Engineer: An alanine in a loop of our target, a CENP-V/GFA domain-containing protein from Pseudomonadota, draws contacts from both chains of this antibody Fv.

The target sequence is: MEARCQCGQLSARLPGPSAVVIACHCSDCQRRSGAPFGVLAYYPEDRVGITGEATRYVRPTATGGTFETFFCPRCGSTVYARAGKHPTSIGIAVGAICDPTYPAPVRSVWEQSRHDWVVIPEPAQHFPQGRS

The starting design is: VH: EVKLVESGGGLVKLGGSLKLSCAASGFTFSHYHMSWVRQTPEKRLELVAAIYPGGNYAYYPDTVKGLFTISRDNAKNTLYLQMSRLKSEDTALYYCTRLDPDIEYGIWIDYWGQGTSVTVSS VL: DIVLTQSTSSLSASLGDRVTITCRASQDISKYLSWYQQRPDGTVKLLIYYASNLHSGVPSRFSGSGSGTDYSLTITNLEQEDIATYFCQQNYDQLALTFGGGTKLEIK

In silico complex, binder last:
């Protein structure tokens, strides 16, 4: 299974579908994805093989720590992300997997910023903010 | 309180089929991954199938792929395991288990049922 | 597949003792390891997840530690209800879970 940018030079080799798929409606995830919400699939970092060059963008988070976004410098597509709070985990952009059969989100977080026309279907658990 | 109650085990002949059920209560069943774990007569534990909350995705180890089918009915809060072409090595105590997913910690079993016994005889 | 080895299959101890059970993985599993207690009647309960996090309701005399390939479960102030078989389990491969062979703990 592979995630890749539009031009293909930045890619990630995945061991299969993730059991931890999160839809996030916070303003940073909306701006990062360029869509009304972002969807990341989480894996143990060393189970994912990254190939190609990425540009790294780092921001602080509201709960402390950092969030890192990695995108292709040639075509601009975001492929993966890391949260400083979760140092052994890597988030893969589900859009970069580009597989309409990929597992649905198990949680929908920061729904207080959700666009009213966006619906994340059951069985995802819905939260106004983070899980905790 | 989380409860997982397995049923459907018993004695079955070599090459036969059997369907196990697990009744879930005390939690919102549809929110959780579920799995079946078996314990062999040698007391070894093995995952045999896992299923995503929507029921659209399943994981099988190679030992049972194509032979066992995990399914769920979220309206009835019930998990199933259809076993086919049973072999002597499928003799085990079969546990229904719940899985808890987390961004940092991955996904692990947090609750087990009492188990249902399957014996495959020649 | 990731193989977990519990080198001690059976262990005897006295009430009040401190006991340590070990688990070795065939590769680095980055703390993706859980500990389970199986009582003689067959009931199984989660004790520890992510190597060292105590599951809700588990007594504080249970603790876990380790990293890389080497992990341990420690029980202090051993009590009669701690008679059980203890299994480690890795979730490094998410749903591709594998278990150690178990360590049976008996009170002498």
């Amino acid at each position: 299974m592979e995630a890749r940018c539009q031009c293909g030079q930045l890619s990630a080799r995945l061991p299969g579908p993730s059991a931890v798929v999160i839809a996030c409606h916070c303003s940073d995830c909306q701006r990062r994805s360029g869509a009304p919400f972002g969807v990341l699939a989480y894996y143990p970092e060393d189970r994912v093989g990254i190939t190609g060059e990425a540009t790294r963008y780092v921001r602080p988070t509201a709960t402390g720590g950092t969030f890192e976004t990695f995108f292709c410098p040639r075509c601009g597509s975001t492929v993966y992300a890391r949260a400083g709070k979760h140092p052994t985990s890597i988030g893969i952009a589900v859009g970069a997997i580009c597989d309409p059969t990929y597992p649905a989100p198990v949680r929908s977080v920061w729904e207080q910023s959700r666009h009213d026309w966006v619906v994340i279907p059951e069985p995802a658990q819905h939260f106004p903010q983070g899980r905790s | 309180e989380v409860k997982l109650v397995e049923s459907g085990g018993g004695l079955v002949k070599l090459g036969g089929s059997l369907k196990l059920s697990c009744a879930a209560s005390g939690f919102t069943f549809s929110h959780y991954h579920m799995s079946w774990v078996r314990q062999t007569p040698e007391k070894r534990l093995e995952l045999v199938a896992a299923i995503y909350p929507g029921g659209n995705y399943a994981y099988y180890p190679d030992t049972v792929k194509g032979l066992f089918t995990i399914s769920r009915d979220n309206a009835k809060n019930t998990l199933y395991l259809q076993m086919s072409r049973l072999k002597s090595e499928d003799t085990a105590l079969y546990y229904c288990t719940r899985l808890d997913p987390d961004i940092e910690y991955g996904i692990w079993i947090d609750y087990w049922g009492q188990g249902t016994s399957v014996t495959v005889s020649s | 597949d990731i193989v977990l080895t519990q080198s001690t299959s059976s262990l005897s101890a006295s009430l009040g003792d401190r006991v340590t059970i070990t688990c070795r993985a065939s590769q680095d599993i980055s703390k993706y390891l859980s500990w389970y207690q199986q009582r003689p009647d067959g009931t199984v309960k989660l004790l520890i997840y992510y190597a060292s996090n105590l599951h809700s309701g588990v007594p504080s005399r249970f603790s876990g530690s380790g990293s890389g390939t080497d992990y341990s479960l420690t029980i202090t102030n051993l009590e009669q209800e701690d008679i059980a078989t203890y299994f480690c389990q890795q979730n490094y491969d998410q749903l591709a879970l594998t278990f150690g062979g178990g360590t049976k703990l008996e009170i002498k």

Analyst: That is A19. Numbering runs sequentially along each chain; binder residues carry VH or VL, and unprefixed ones are the target's. Every structure and binding change here is computed from modelled interfaces, with nothing measured. Each variant builds on the incumbent, the best design so far.

Engineer: VH S30, in CDR-H1, only grazes P123. Is binding diminished in the VH S30Y variant?

Analyst: No, it is predicted to be undiminished. The ring lies against E122 and P123, but VL Y32 loses P44, perhaps offsetting that. A tie leaves the incumbent in place.

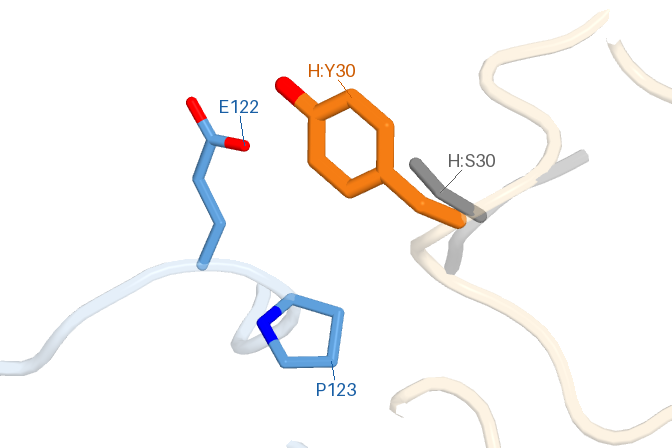
VH S30Y beside target E122 and P123, with the old side chain gray, the new one orange and target residues blue. Only one of the repeated predictions is pictured each time, with dashes for its possible hydrogen bonds; the text counts only contacts that most of the models share.

Engineer: VH E104, in CDR-H3, rests against H86 and hydrogen-bonds to it. Would VH E104N be a step backward?

Analyst: More like standing still, in the model. Asparagine keeps both interactions, though VH I103 slips off H86. That hydrogen bond apparently needs no negative charge.

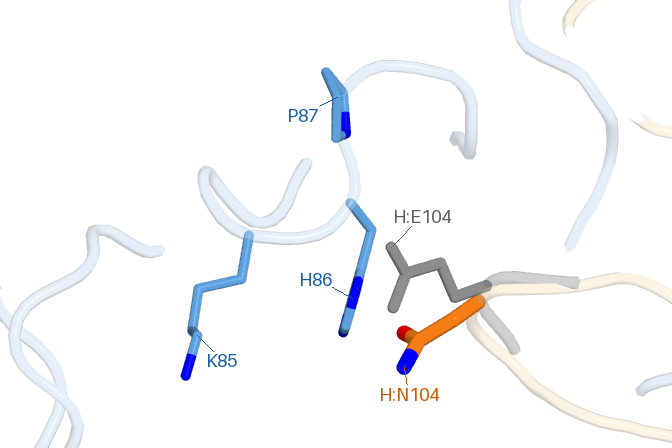
VH E104N with target K85, H86 and P87.

Engineer: VH G106 in CDR-H3 brushes V20, while VL Y92 in CDR-L3 contacts P44, D46 and R47, hydrogen-bonding to D46. VH G106Y + VL Y92T: keep or toss?

Analyst: Either; predicted binding is about the same, so the incumbent stays. The new tyrosine covers A19, V20 and P44 and bonds to the A19 backbone. However, threonine retains only R47, and VH Y57 loses its backbone bonds to T101 and Y102. Gains and losses may cancel.

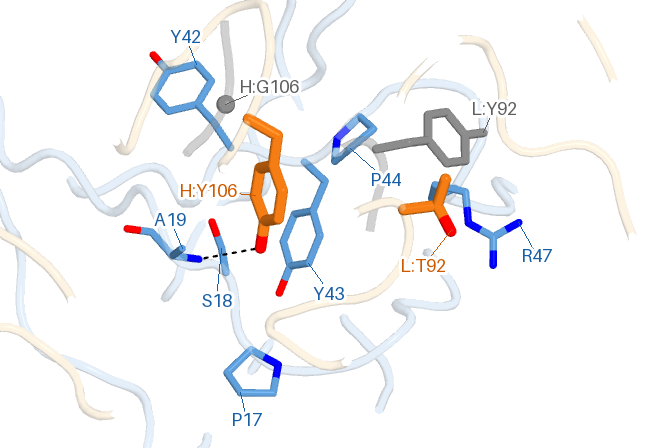
VH G106Y + VL Y92T around target A19, Y42, P44 and R47.

Engineer: VH D102, in CDR-H3, forms a salt bridge with R131. Is VH D102N affinity-enhancing, affinity-reducing or neutral?

Analyst: Neutral, as computed. The uncharged amide merely skims V20, R107 and R131, suggesting that the bridge contributes little.

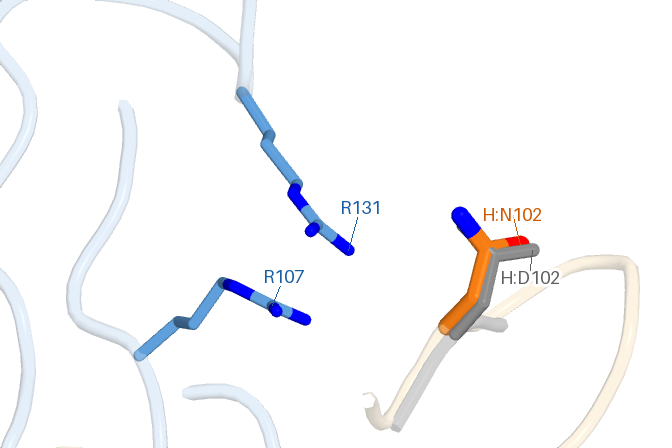
VH D102N with target R107 and R131.

Engineer: VH S30 has just its faint P123 contact, and VL S30 in CDR-L1 hardly reaches D46. Following VH S30K + VL S30P, how does the binder compare with the incumbent?

Analyst: It is predicted to bind better, and both swaps carry forward. Lysine bridges to E122 and lies along P123. Proline still hardly reaches D46 but may stiffen its loop, where VL Y32 gains a bond to the T88 backbone. Meanwhile VH D102 loses its bridge and VL Y92 releases D46. Neither swap can take sole credit.

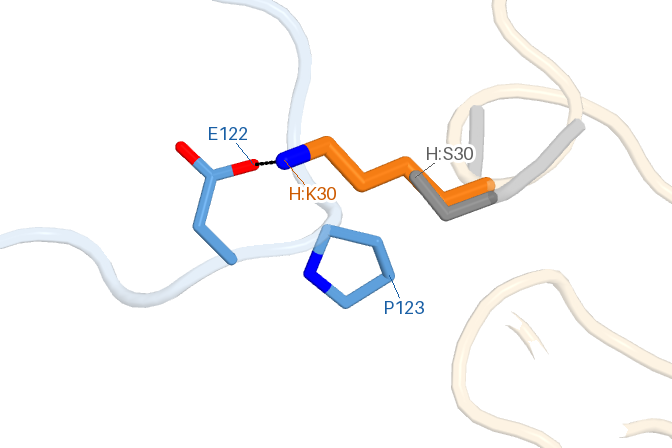
VH S30K with target E122 and P123.

Engineer: VH K30 now holds E122 and P123, and VH H33, also in CDR-H1, touches A19 and bonds to its backbone. Does VH K30I + VH H33F diminish binding?

Analyst: No, modelled binding holds level, and neither swap is adopted. Isoleucine keeps P123, while phenylalanine meets A19 and V106. Both polar links vanish, possibly repaid by nonpolar contact and a new bridge from VH D100 to R107.

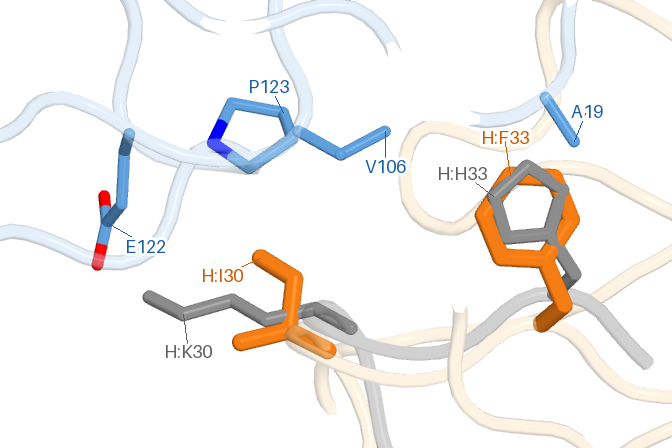
VH K30I + VH H33F with target A19, V106, E122 and P123.

Engineer: In CDR-H2, VH Y52 sits against S18, A19 and P103, and VH Y57 against P17, T101, Y102 and P103. Both hydrogen-bond to target backbone. Would VH Y52F + VH Y57P set us back?

Analyst: No, the prediction leaves us where we are. Phenylalanine preserves the packing, and proline touches only P103. Their backbone bonds are gone, so those look dispensable here.

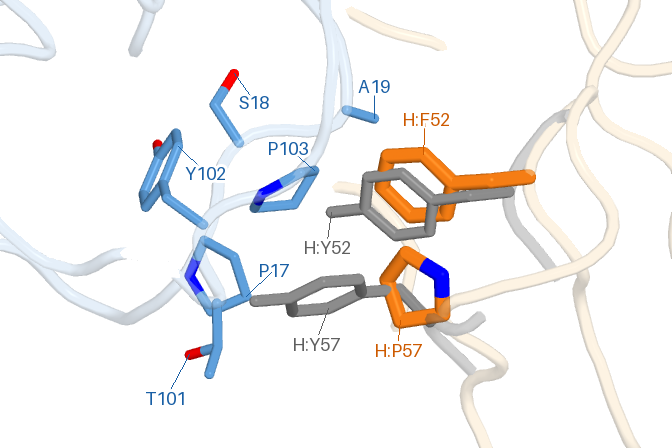
VH Y52F + VH Y57P between target P17 to A19 and T101 to P103.

Engineer: VH P53 in CDR-H2 nestles against V106 and P123. VL Y32 in CDR-L1 touches P44 and bonds to the side chain and backbone of T88. Keep or toss VH P53W + VL Y32V?

Analyst: Toss; predicted binding worsens. Tryptophan adds A104 and P105, but valine makes no lasting contact, and VL Y50 also loses its T88 bond. Releasing T88 is a plausible cause, although tryptophan's bulk could contribute.

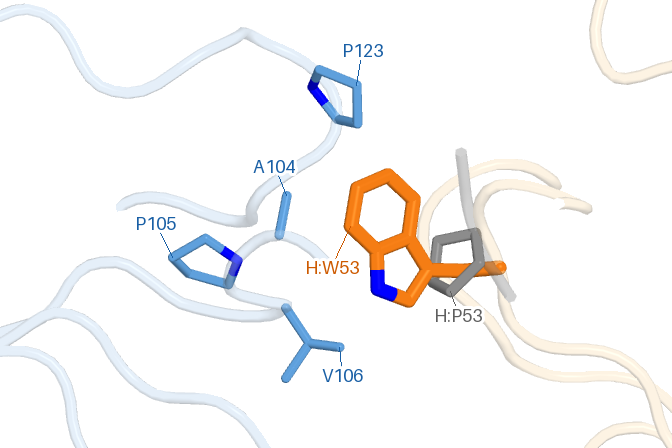
VH P53W with target A104, P105, V106 and P123.

Engineer: VH H31 in CDR-H1 leans on Q125. VH I103 in CDR-H3 contacts I22, Y42 and H86, and its backbone bonds to S89. How would you classify VH H31S + VH I103T?

Analyst: Neutral for computed affinity, so the incumbent stands. Serine keeps Q125 and bonds to the P123 backbone. Threonine loses H86 but holds I22, Y42 and S89, probably because it branches like isoleucine.

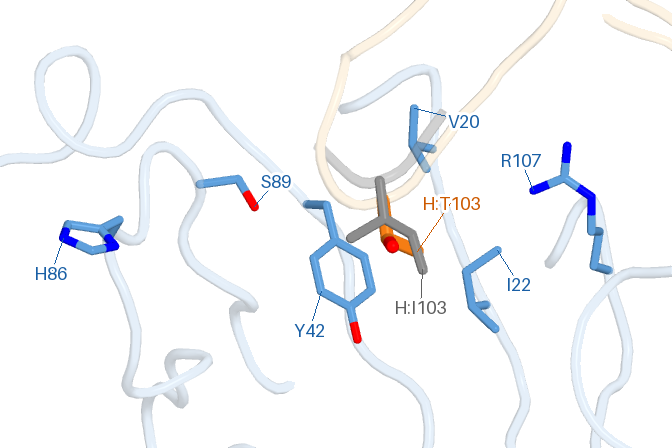
VH I103T among target I22, Y42, H86 and S89.

Engineer: Take that same VH I103, and VH Y52 with its ring on S18, A19 and P103. After VH Y52L + VH I103L, how does binding compare?

Analyst: It is modelled as worse than the incumbent's. VH L52 gives up S18, while VH L103 trades I22 for V20 and loses the S89 bond. VH H33 and VH I107 also stop packing against A19. Leucine's shape may fit poorly at either position; this pair cannot say which.

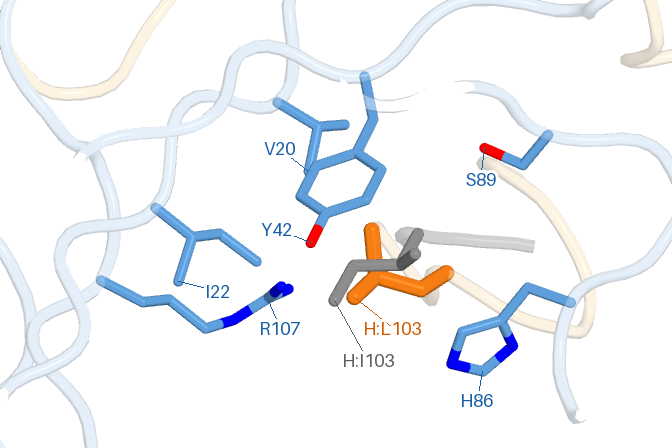
VH I103L among target V20, I22, Y42, H86 and S89.

Engineer: VH E104 currently touches H86 and bonds through its backbone to T88. VL D93, in CDR-L3, forms a salt bridge with R47. Is binding diminished in VH E104I + VL D93L?

Analyst: No, it is predicted to be enhanced, and this becomes the incumbent. Isoleucine rests on H86 without the T88 bond, and leucine lies against R47. Elsewhere, VH D100 bridges to R107, VL Q94 bonds to S18, and VH I103 leaves H86. Acids are costly to strip of water, so nonpolar contact may suit these spots, though removing the charge alone made little difference in VH E104N.

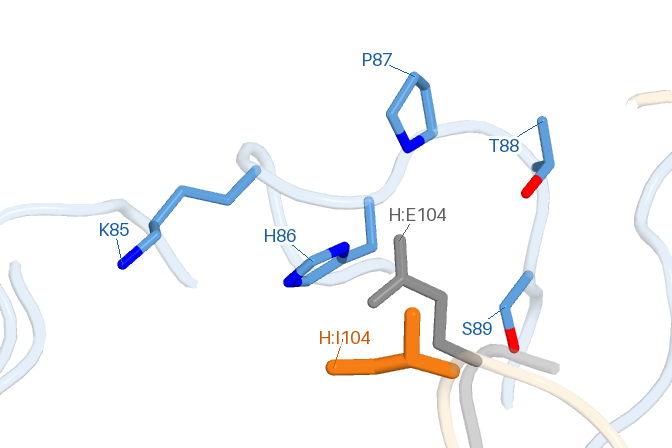
VH E104I along target K85 to S89.

Engineer: VH P101, in CDR-H3, bonds through its backbone to R107 and R131. Would VH P101I be a step backward?

Analyst: No, a predicted step forward, and it joins the incumbent. Isoleucine keeps the R107 bond and settles against V20, V106 and R107. The R131 bond goes, as does the contact of VH I107 with A19. This lone swap earns the credit, probably by filling a nonpolar patch that proline leaves uncovered.

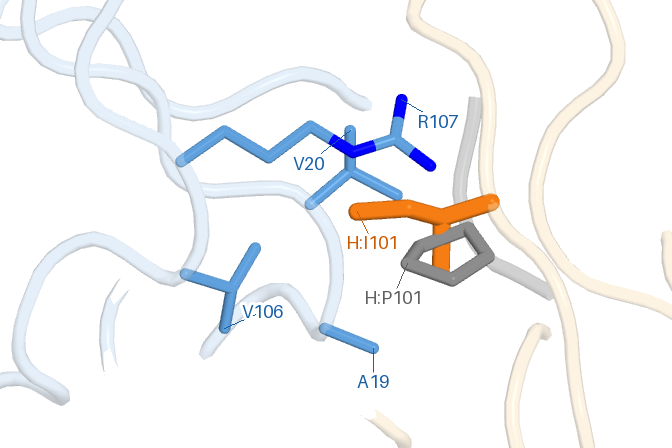
VH P101I with target A19, V20, V106 and R107.

Engineer: VL Y92 lies on P44 and R47, and VL L93 on R47. VL Y92F + VL L93D: keep or toss?

Analyst: Either; computed binding hardly moves, so the incumbent remains. Phenylalanine contacts P44, D46 and R47, and aspartate restores the salt bridge. R47 seems to accept either partner. That hints that VH E104I matters more in the earlier pair, but the accompanying swap clouds the comparison.

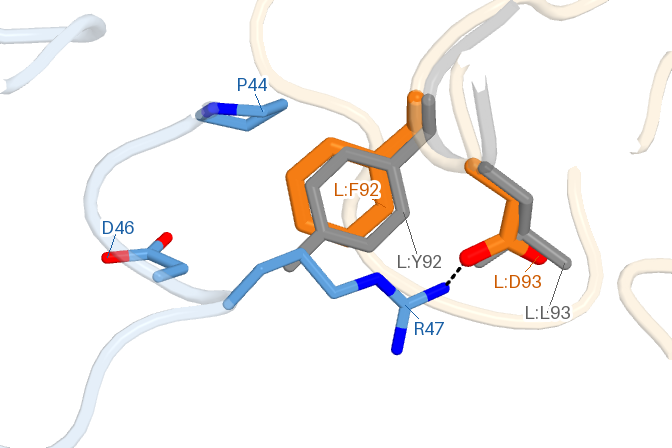
VL Y92F + VL L93D with target P44, D46 and R47.

Engineer: VH I103 still has I22, Y42 and its backbone bond to S89. Does VH I103G count as enhancing, reducing or neutral?

Analyst: Neutral by prediction, and it is not carried forward. Glycine sheds the packing but keeps the S89 bond, so the backbone may matter more than the side chain. New contacts from VL P30 to T88 and VL Y92 to D46 could also compensate.

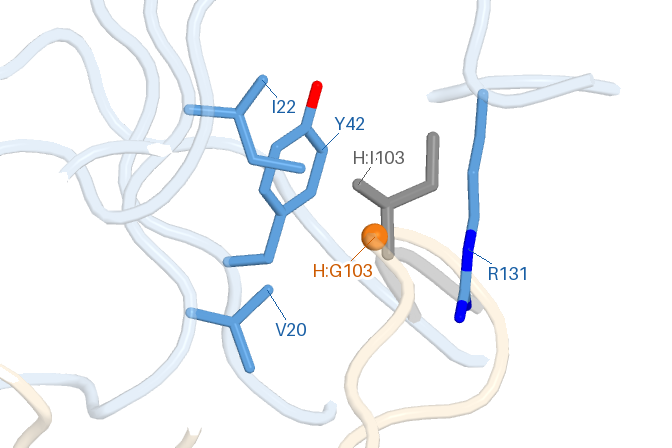
VH I103G with target V20, I22, Y42 and R131.

Engineer: VH K30 pairs with E122 and runs alongside P123. Following VH K30I alone, how does the binder compare with the incumbent?

Analyst: It is expected to bind comparably, so lysine stays. Isoleucine simply rests against E122. The salt bridge therefore looks optional, and may not explain the gain from VH S30K + VL S30P.

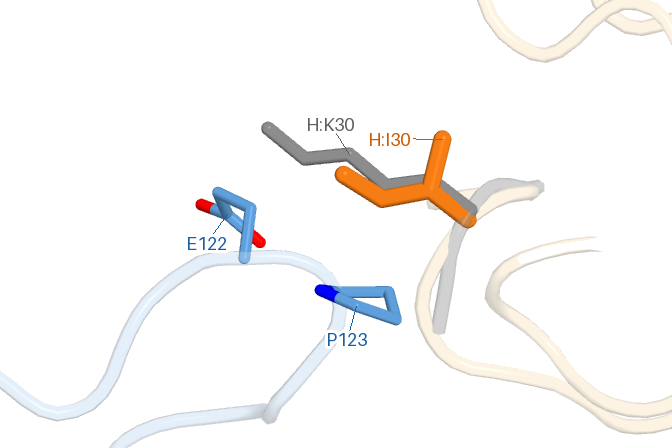
VH K30I with target E122 and P123.

Engineer: VH H31 touches Q125, and VH I103 holds I22, Y42 and S89. Is binding diminished with VH H31L + VH I103Y?

Analyst: Yes, diminished in the model, so both are dropped. Leucine spreads over P123, A124 and Q125; tyrosine keeps Y42 and the S89 bond but loses I22. Glycine loses I22 harmlessly, so that alone is no explanation. The ring's bulk, the leucine, or VL D28 moving near the like-charged D46 might be responsible.

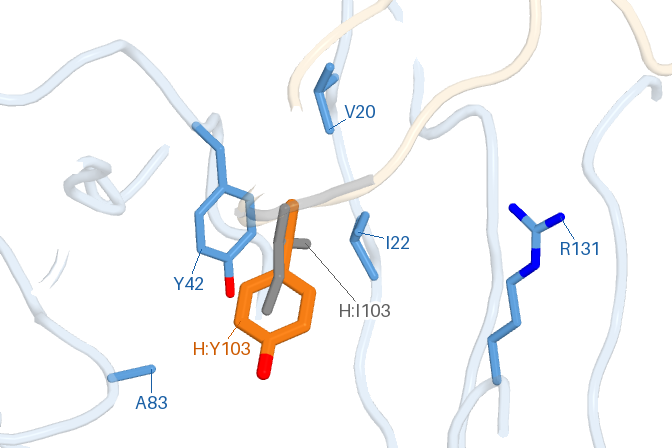
VH I103Y with target V20, I22, Y42, A83 and R131.

Engineer: VH I103 has those same partners, and VH G106 scarcely meets V20. Would VH I103R + VH G106R be a step backward?

Analyst: Yes, predicted binding worsens. VH R103 abandons I22, Y42 and S89 for R131, and VH R106 finds no stable partner. VH Y105 moves onto V20 and I22, while VL Y32 loses P44 and T88. Long cationic side chains probably suit this largely nonpolar patch near target arginines poorly, shifting the pose.

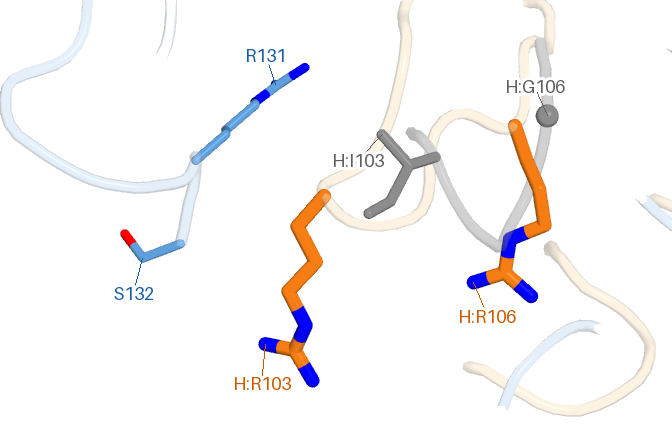
VH I103R + VH G106R near target R131 and S132, with the old binder laid onto the new pose.

Engineer: Which design comes out best overall?

Analyst: The one carrying VH S30K + VH P101I + VH E104I + VL S30P + VL D93L. It is predicted to bind far better than the start, with a confidently modelled interface.

Its sequence is: VH: EVKLVESGGGLVKLGGSLKLSCAASGFTFKHYHMSWVRQTPEKRLELVAAIYPGGNYAYYPDTVKGLFTISRDNAKNTLYLQMSRLKSEDTALYYCTRLDIDIIYGIWIDYWGQGTSVTVSS VL: DIVLTQSTSSLSASLGDRVTITCRASQDIPKYLSWYQQRPDGTVKLLIYYASNLHSGVPSRFSGSGSGTDYSLTITNLEQEDIATYFCQQNYLQLALTFGGGTKLEIK

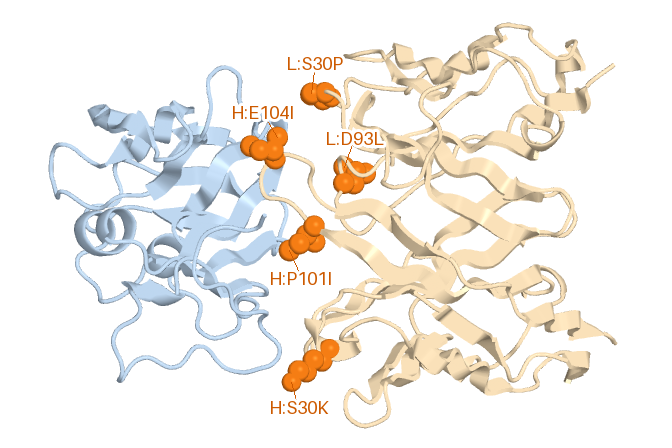
The whole final complex, with the target pale blue, the binder pale orange and side chains that differ from the start as orange spheres.

Engineer: So what does this target want from a binder?

Analyst: The predictions most clearly favor a branched nonpolar side chain at VH 101, covering V20 and V106 while its backbone bonds to R107, which also pairs with VH D100. They favor nonpolar residues at VH 104 and VL 93 as a pair, and VH K30 together with VL P30, although isoleucine serves at VH 30 too.

Around these, VH H33, VH Y52, VL Q94 and VL L95 hold the loop at S18 and A19, and phenylalanine appears tolerable at the two VH positions. VL Y32 and VL Y50 offer tyrosine hydroxyls to T88, and VL Y92 lays a ring on P44 and R47. VH 103 accepts isoleucine, threonine or glycine, each preserving the backbone bond to S89.

The warnings all come from paired swaps, so they are less certain. The predictions lean against leucine, tyrosine or arginine at VH 103, and against losing the ring at VL 32 or VH 52. Extra contacts or salt bridges alone do not reliably improve computed binding.